# Substitutions in a nanobody against a DUF507 family protein

Target, a DUF507 family protein from Actinomycetota: MVDEIEEFVRRGKLWNKDDLNELIGRLEAEAEATDDPIPHQLSAPLRALLVRMRIGDVPNRLASDVEGIVYPRLWKVMEAARDGLPDAELRTRIEVFNRRLSRTFAQER

Starting nanobody: EVQLVESGGGLVQAGGSLRLSCVASGIIDSSSIMAWYRQPPGNERDWVATIASGRQFYADSVKGRFTVSRDNAKNTLYLQMNSLEPEDTATYYCWDDDRKIWGQGTLVTVSS

Here is the predicted structure of the unmutated complex.
């Protein structure tokens, strides 16, 4: 989870569907291989975003705001995992990520 | 109760530079996510830059020209704006993403 997130954020290509799909796939594979729900809790909101990208449901005016949520919030999740913080803190940061992302699209409607 | 107060805005010629400051009335945690947004005249508020711990993130339109930083000892967030263009004309707002509070804004006008 740590290396995958760090690499994704460093590349800065959120709107590349293949890069986002690769991150999602690695998180889902980790959750399955380790029987740990936390990587899947993160991949779920990312998969919802990928679906929106594939069907063209990301308004251009929101693109910058979505980047301003995704990159810093992924970085905070990676820091928690890298620094060995409790799972509860990891889950909290993922929940904040999901809420911020969902709210941004809800406000557009 | 924390309040954010922006300053440093003004009139500048294209190609010029400005440094914006955002002073918090309370303690800003070094782990807090702080950001700059801007609202061009007659338009919606747009994300500009974010600092999360020691990592900075930028909108594509300002990459390489703007730098966000903070001084935790002074409870101050900065935005260094270089190579300013008329399209950068906006009211710039400081945002504390964890507390969900805005500053009052500081106007930047870039003349051609």
């Amino acid at each position: 989870m740590v290396d995958e997130i760090e690499e994704f954020v460093r590349r800065g290509k959120l709107w590349n569907k293949d890069d986002l799909n690769e991150l999602i796939g690695r998180l889902e594979a980790e959750a399955e291989a380790t029987d740990d729900p936390i990587p899947h809790q993160l991949s779920a909101p990312l998969r919802a975003l990928l679906v929106r990208m594939r069907i063209g449901d990301v308004p251009n005016r929101l693109a910058s705001d979505v980047e301003g949520i995704v990159y810093p919030r992924l970085w905070k999740v990676m820091e928690a995992a890298r620094d060995g913080l409790p799972d509860a803190e990891l889950r909290t940061r993922i929940e904040v990520f999901n809420r911020r992302l969902s709210r941004t699209f809800a406000q557009e409607r | 109760e924390v309040q954010l107060v922006e300053s440093g805005g003004g009139l500048v010629q294209a190609g010029g530079s400005l440094r914006l400051s955002c002073v918090a009335s309370g303690i800003i945690d070094s782990s807090s996510i702080m950001a700059w947004y801007r609202q061009p005249p007659g338009n919606e508020r747009d994300w500009v830059a974010t600092i999360a711990s020691g990592r900075q993130f930028y909108a594509d339109s300002v990459k390489g020209r703007f730098t966000v930083s903070r001084d935790n000892a002074k409870n101050t967030l900065y935005l260094q704006m270089n190579s300013l263009e008329p399209e950068d004309t906006a009211t710039y707002y400081c945002w504390d993403d964890d507390r969900k509070i805005w500053g009052q804004g500081t106007l930047v006008t870039v003349s051609s």

The site is helical. It includes the target's Val9, Tyr71, Pro72 and Trp75, which offer nonpolar surface, along with basic Arg61, Arg73, Lys76, Arg100 and Arg103 and acidic Asp65, Glu67 and Glu79. The nanobody meets it with all three CDR loops and some framework residues.

Every structure and change in binding described here is a computational prediction, not an observation. Numbering is sequential along each chain and follows no antibody scheme. Each variant is made from, and compared with, the current lead, initially the starting nanobody.

## S53G and F57S

Q: In the binder's CDR2, Ser53 hydrogen-bonds to target Glu79, and Phe57 rests against target Val9, Tyr71, Pro72 and Trp75. What follows when both shrink?

A: The modelled interaction gets much weaker, and the variant cannot be placed reliably. Losing the hydroxyl, the ring or both could be responsible.

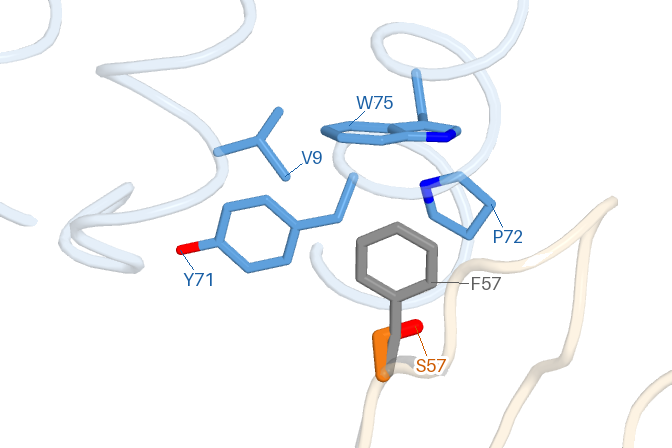
F57S overlaid on the earlier design's pose by target Val9, Tyr71, Pro72 and Trp75, with the old side chain gray, the new one orange and target residues blue. Only one of the repeated predictions is pictured each time, with dashes for its possible hydrogen bonds; the text goes by what most predictions agree on, which may be fewer bonds.

## A52W and D97E

Q: Binder Ala52 grazes target Pro72, Trp75 and Lys76, while Asp97 in CDR3 forms salt bridges with target Arg73 and Arg100. How do larger side chains fare?

A: The pair is predicted to be deleterious, and the pose is uncertain. Tryptophan may crowd the helix, or glutamate may misplace the charge; this variant cannot separate the two.

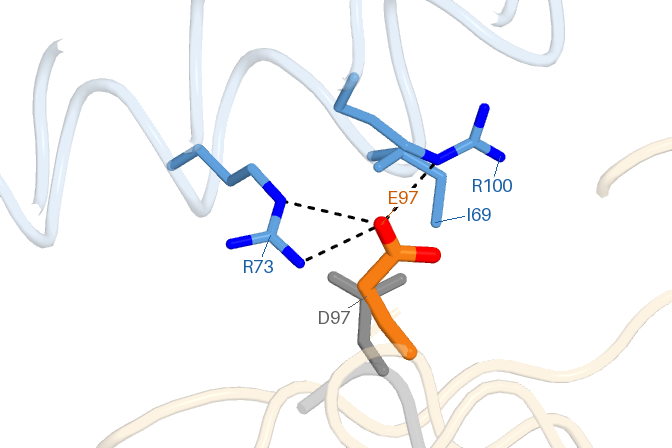
D97E with target Ile69, Arg73 and Arg100.

## R55Y

Q: Binder Arg55, in CDR2, lies against target Trp75. What does tyrosine do there?

A: The modelled interaction gets weaker, with no dependable pose. Aromatic rings can stack, but a rigid ring may fit beside this tryptophan less easily than a flexible chain.

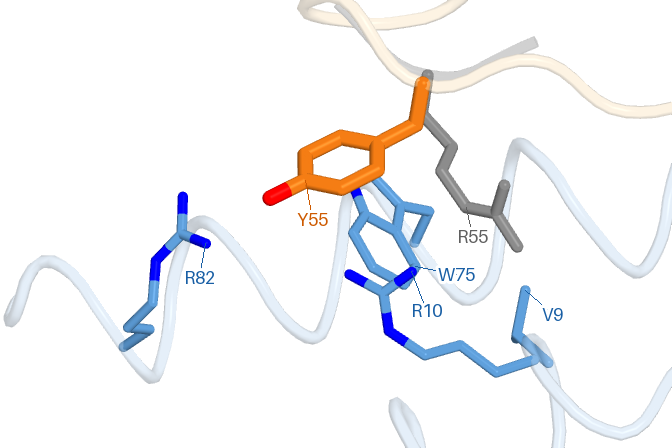
R55Y with target Val9, Arg10, Trp75 and Arg82.

## S31A and S53A

Q: Binder Ser31, in CDR1, makes a backbone hydrogen bond with target Lys76, and Ser53 bonds to target Glu79. What if both become alanine?

A: This is predicted to be strongly deleterious, leaving the binding geometry unresolved. Alanine can still make backbone bonds, so the lost bond to Glu79 is the more obvious suspect, though neither substitution is isolated.

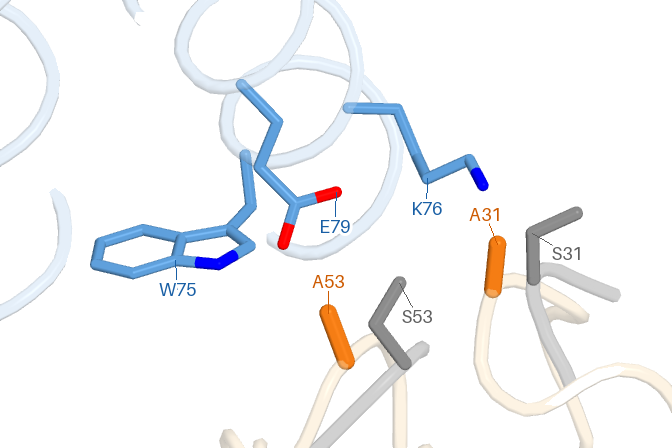
S53A and S31A with target Trp75, Lys76 and Glu79.

## D98R

Q: Binder Asp98, in CDR3, forms a salt bridge with target Arg73. What comes of reversing its charge?

A: The reversal is predicted to be deleterious, and the nanobody's placement becomes doubtful. Arginine probably replaces an attraction to Arg73 with repulsion.

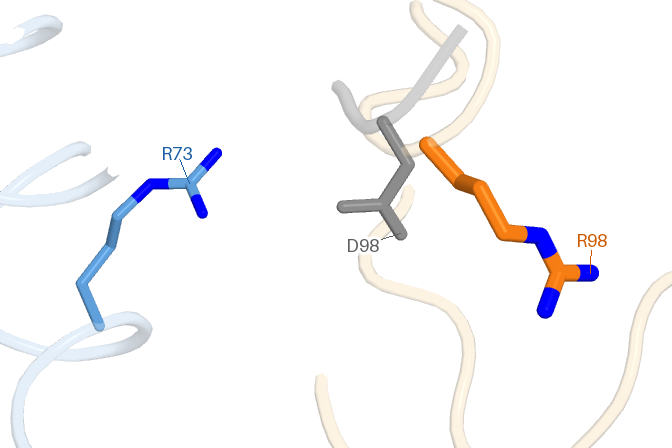
D98R with target Arg73.

## D97E

Q: Binder Asp97 bridges target Arg73 and Arg100. How does glutamate do on its own?

A: It is predicted to be neutral, so the lead is unchanged. Glu97 keeps both salt bridges and adds packing against Arg100, suggesting that the arginines accommodate either acid. This points to A52W as the likely problem in the earlier pair.

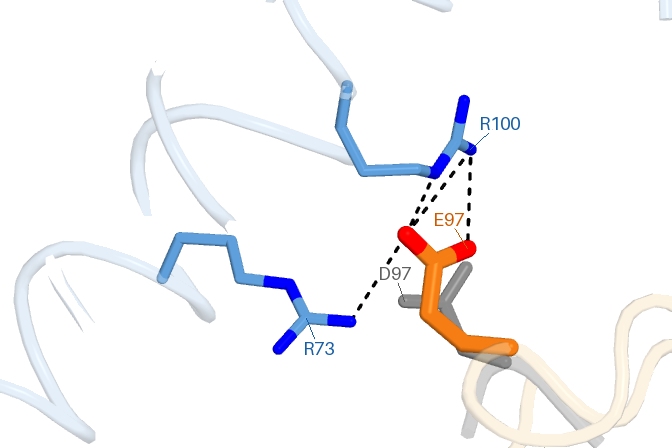
D97E with target Arg73 and Arg100.

## S53R and R55K

Q: Binder Ser53 bonds to target Glu79, and Arg55 contacts target Trp75. What happens with arginine and lysine in their places?

A: The modelled interaction gets far weaker, and no trustworthy pose emerges. Arginine could in principle pair with Glu79, but it may be too bulky, or too close to target Lys76. R55K may also contribute.

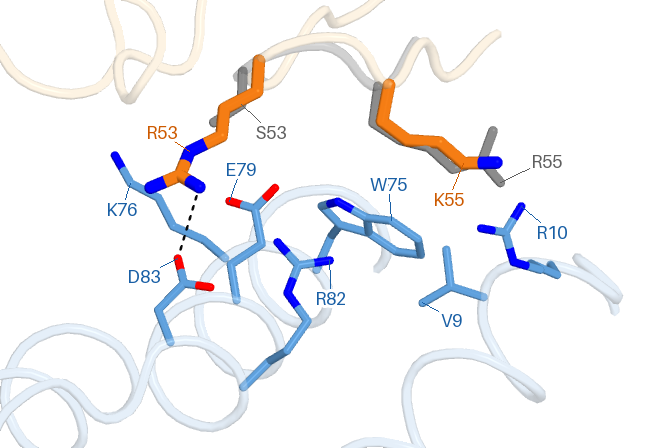
S53R and R55K with target Val9, Arg10, Trp75, Lys76, Glu79, Arg82 and Asp83.

## A52H and S53K

Q: Binder Ala52 just reaches target Pro72, Trp75 and Lys76, and its neighbor Ser53 bonds to target Glu79. How does the loop respond to histidine and lysine?

A: Together they are predicted to be highly deleterious, and the complex is poorly defined. This stretch of CDR2 may sit too close to the helix for large residues, although the blame cannot be divided.

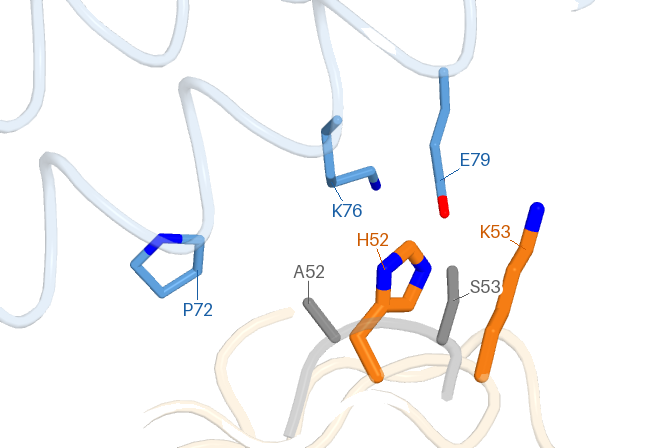
A52H and S53K with target Pro72, Lys76 and Glu79.

## F57I

Q: Binder Phe57 covers target Val9, Tyr71, Pro72 and Trp75. What is the effect of isoleucine, another hydrophobic residue?

A: This single substitution makes the modelled interaction much weaker and the pose unreliable. Hydrophobicity alone seems insufficient: a broad, flat ring probably fits among the target's rings in a way that a branched chain cannot.

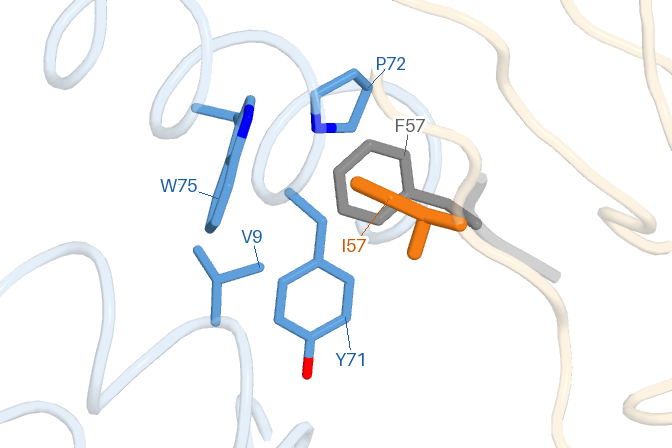
F57I with target Val9, Tyr71, Pro72 and Trp75.

## S31A and S53H

Q: Binder Ser31 bonds through its backbone to target Lys76, and Ser53 bonds to target Glu79. What do alanine and histidine bring?

A: The combination is predicted to be strongly deleterious, with no clear placement. Histidine can donate a hydrogen bond, but perhaps not from where serine does. A cost from S31A remains possible.

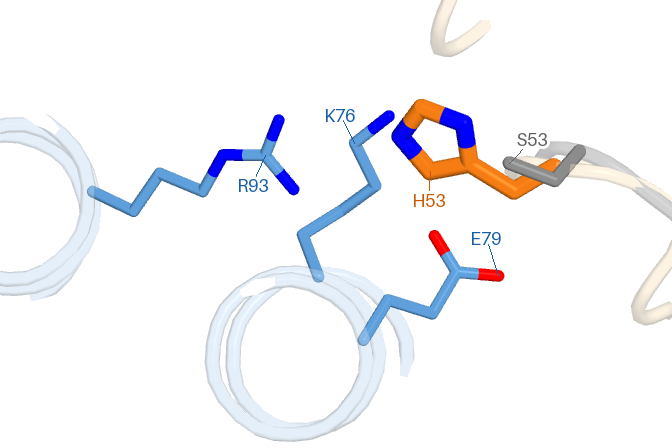
S53H overlaid on the earlier design's pose, with target Lys76, Glu79 and Arg93.

## I33S and D97N

Q: Binder Ile33, in CDR1, nestles against target Pro72, Arg73 and Lys76, while Asp97 pairs with target Arg73 and Arg100. How do uncharged polar replacements compare?

A: The modelled interaction gets far weaker, and its geometry is uncertain. Serine offers less nonpolar surface, and asparagine cannot form salt bridges. Either loss could matter.

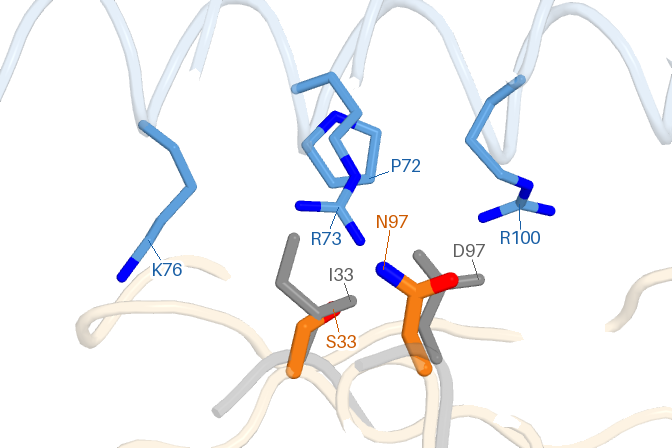
I33S and D97N overlaid on the earlier design's pose, with target Pro72, Arg73, Lys76 and Arg100.

## F57L and D97W

Q: Binder Phe57 contacts target Val9, Tyr71, Pro72 and Trp75, and Asp97 bridges target Arg73 and Arg100. What results from leucine and tryptophan?

A: The predicted effect is severely deleterious, without a credible pose. Leucine may share isoleucine's shortcoming, while tryptophan puts an uncharged ring where an acid meets two arginines. Their separate costs are unknown.

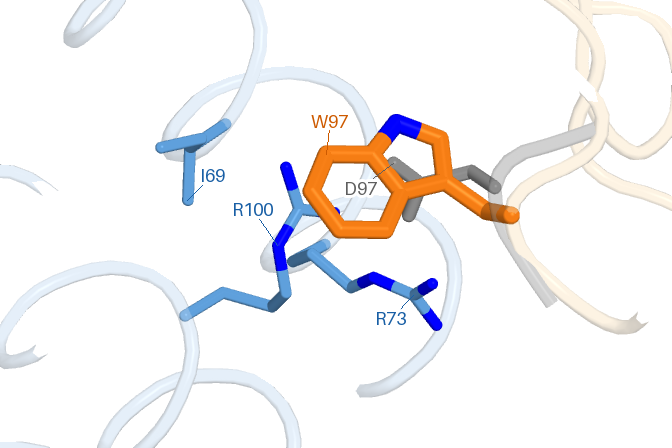
D97W overlaid on the earlier design's pose, with target Ile69, Arg73 and Arg100.

## S31D and K100Q

Q: Binder Ser31 has its backbone bond to target Lys76, and binder Lys100, in CDR3, only brushes the target's Arg100. What changes with aspartate and glutamine?

A: The pair is predicted to be strongly beneficial, and this variant becomes the current lead. Asp31 keeps the backbone bond, while Gln100 lies against target Arg100 and hydrogen-bonds to target Arg103. Both substitutions make the binder less positive near basic target residues, which plausibly helps, but neither can be credited alone.

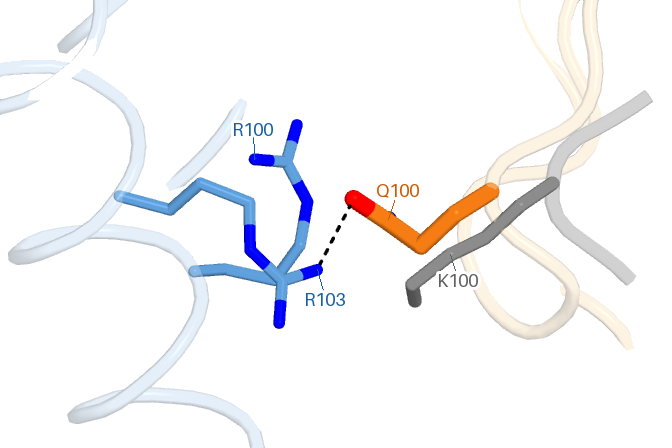
K100Q with target Arg100 and Arg103.

## I33M

Q: Binder Ile33 sits against target Pro72, Arg73 and Lys76. How does methionine compare?

A: The modelled interaction gets stronger, and Met33 joins Asp31 and Gln100 in the lead. It touches the same three residues, so the contacts do not explain the gain. It may simply fit with less strain.

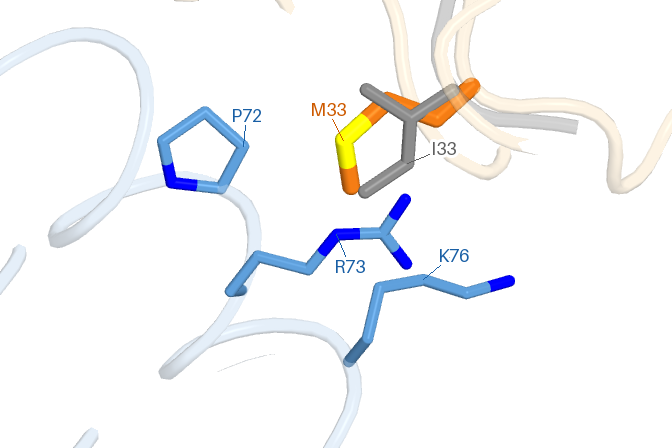
I33M with target Pro72, Arg73 and Lys76.

## R55M

Q: In the current lead, binder Arg55 rests on target Trp75 and lies near the like-charged target Arg10. What does methionine do here?

A: The substitution is predicted to be neutral, and the lead keeps Arg55. Met55 preserves the Trp75 contact and removes the charge pairing with Arg10, with no net gain. Given the tyrosine result, a flexible chain seems to matter more here than charge.

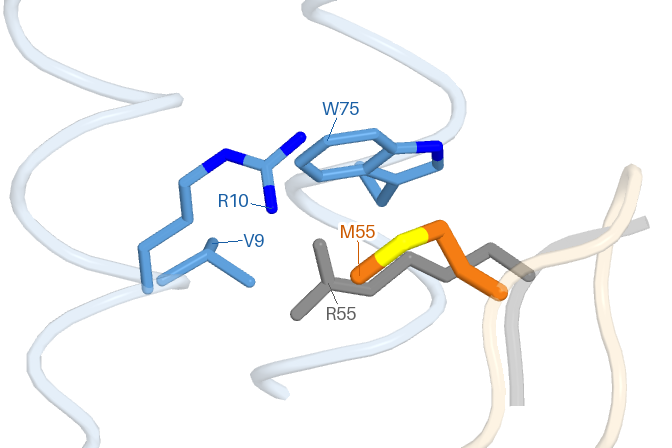
R55M with target Val9, Arg10 and Trp75.

## M33V

Q: Binder Met33 contacts target Pro72, Arg73 and Lys76. What happens with the shorter valine?

A: Valine is predicted to be beneficial and is carried forward in the lead. It keeps Arg73 and Lys76 but gives up Pro72. Meanwhile, binder Ala52 settles against target Lys76, and binder Arg55 is no longer close to target Arg10. A small shift in seating may explain the gain; size alone does not, since both methionine and valine outperform isoleucine in the predictions.

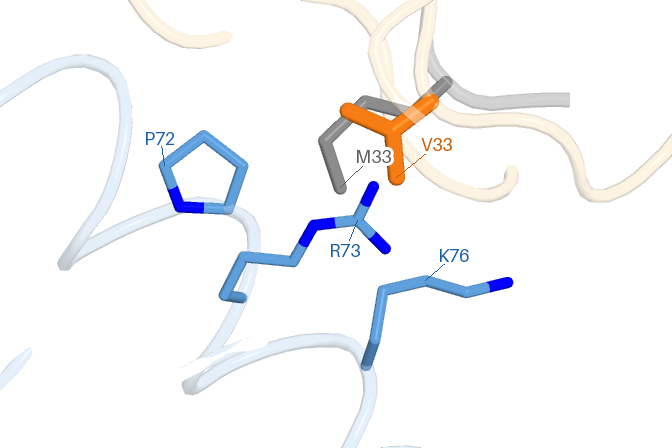
M33V with target Pro72, Arg73 and Lys76.

## W95S and D97W

Q: In CDR3, binder Trp95 has only a glancing contact with target Arg100. Asp97 lies against that arginine and forms salt bridges with it and target Arg73. What if 95 becomes serine and 97 tryptophan?

A: The modelled interaction gets much weaker, and the pose cannot be trusted. Losing the acid's salt bridges is a plausible cause, but Trp95 may also support the loop's shape.

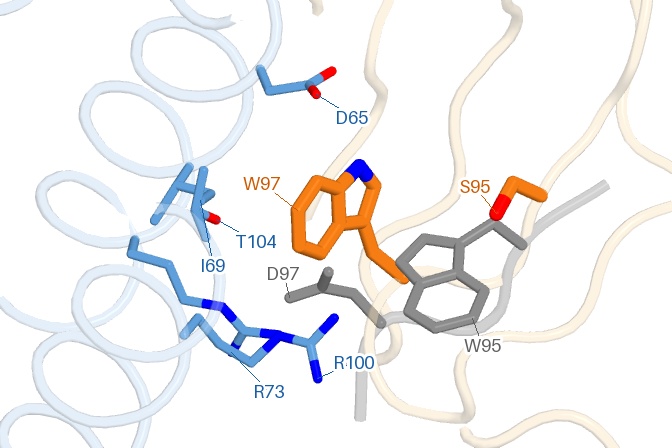
D97W and W95S with target Asp65, Ile69, Arg73, Arg100 and Thr104.

## V33E and F57S

Q: Binder Val33 touches target Arg73 and Lys76, and Phe57 spans target Val9, Tyr71, Pro72 and Trp75. How do glutamate and serine fare?

A: They are predicted to be strongly deleterious together, and the arrangement of the complex is unclear. Glutamate might complement its basic neighbors, but the loss of Phe57's ring probably masks whatever it does.

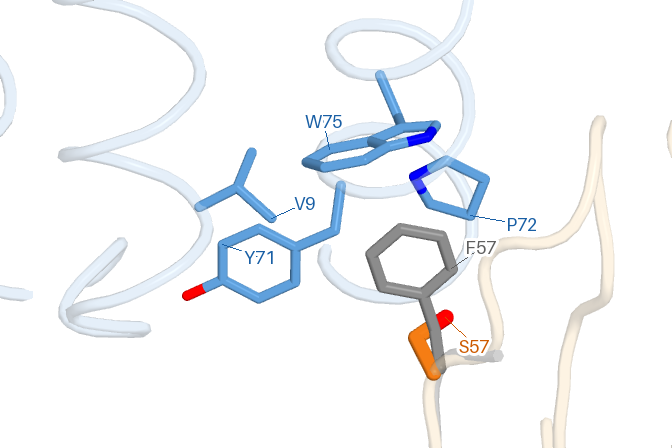
F57S overlaid on the earlier design's pose, with target Val9, Tyr71, Pro72 and Trp75.

## Q100D

Q: In the current lead, binder Gln100 lies against the target's Arg100. What does an acid do at this position?

A: The modelled interaction gets weaker, so Gln100 stays. Asp100 forms a salt bridge with target Arg103 but loses the packing against target Arg100. The new bridge may not repay that loss and the cost of drawing a charged group out of water.

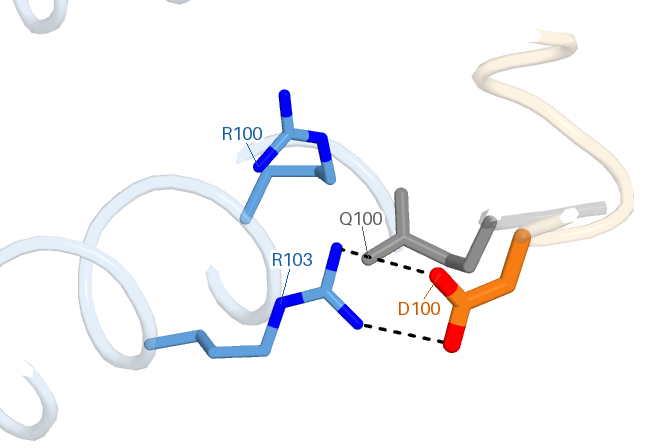
Q100D with target Arg100 and Arg103.

## The resulting design

The best design overall carries S31D, I33V and K100Q. Its modelled interaction is far stronger than the starting nanobody's, and its interface is predicted with confidence.

Final sequence: EVQLVESGGGLVQAGGSLRLSCVASGIIDSDSVMAWYRQPPGNERDWVATIASGRQFYADSVKGRFTVSRDNAKNTLYLQMNSLEPEDTATYYCWDDDRQIWGQGTLVTVSS

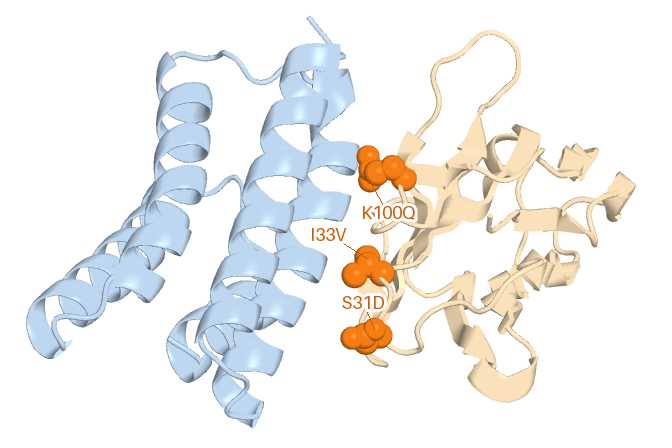
The whole final complex, with the target pale blue, the binder pale orange and side chains that differ from the start shown as orange spheres.

## What this target wants from a binder

In CDR2, the predictions favor phenylalanine at binder position 57, against target Val9, Tyr71, Pro72 and Trp75. They also favor small residues at 52 and 53, where serine hydrogen-bonds to target Lys76 and Glu79 in the final model, although these positions never change alone. At 55, flexible arginine or methionine suits target Trp75.

Facing the target's basic residues, the predictions favor aspartate or glutamate at binder 97 for Arg73 and Arg100, aspartate at 98 for Arg73, and compact, nonpolar valine at 33 against Arg73 and Lys76. Aspartate at 31 and glutamine at 100 are favored as a pair.

The framework supplies further modelled contacts, none of them varied: binder Glu44 pairs with target Arg61, and binder Trp47 lies along target Ser64, Asp65, Glu67 and Gly68.

The predictions argue against removing the ring at binder 57, putting tyrosine at 55 or placing a positive charge at 98 and, less directly, against bulk at 52 and 53 or losing the acid at 97. Nor do they reward every added salt bridge: at binder 100, glutamine's packing is preferred to aspartate's charge pairing.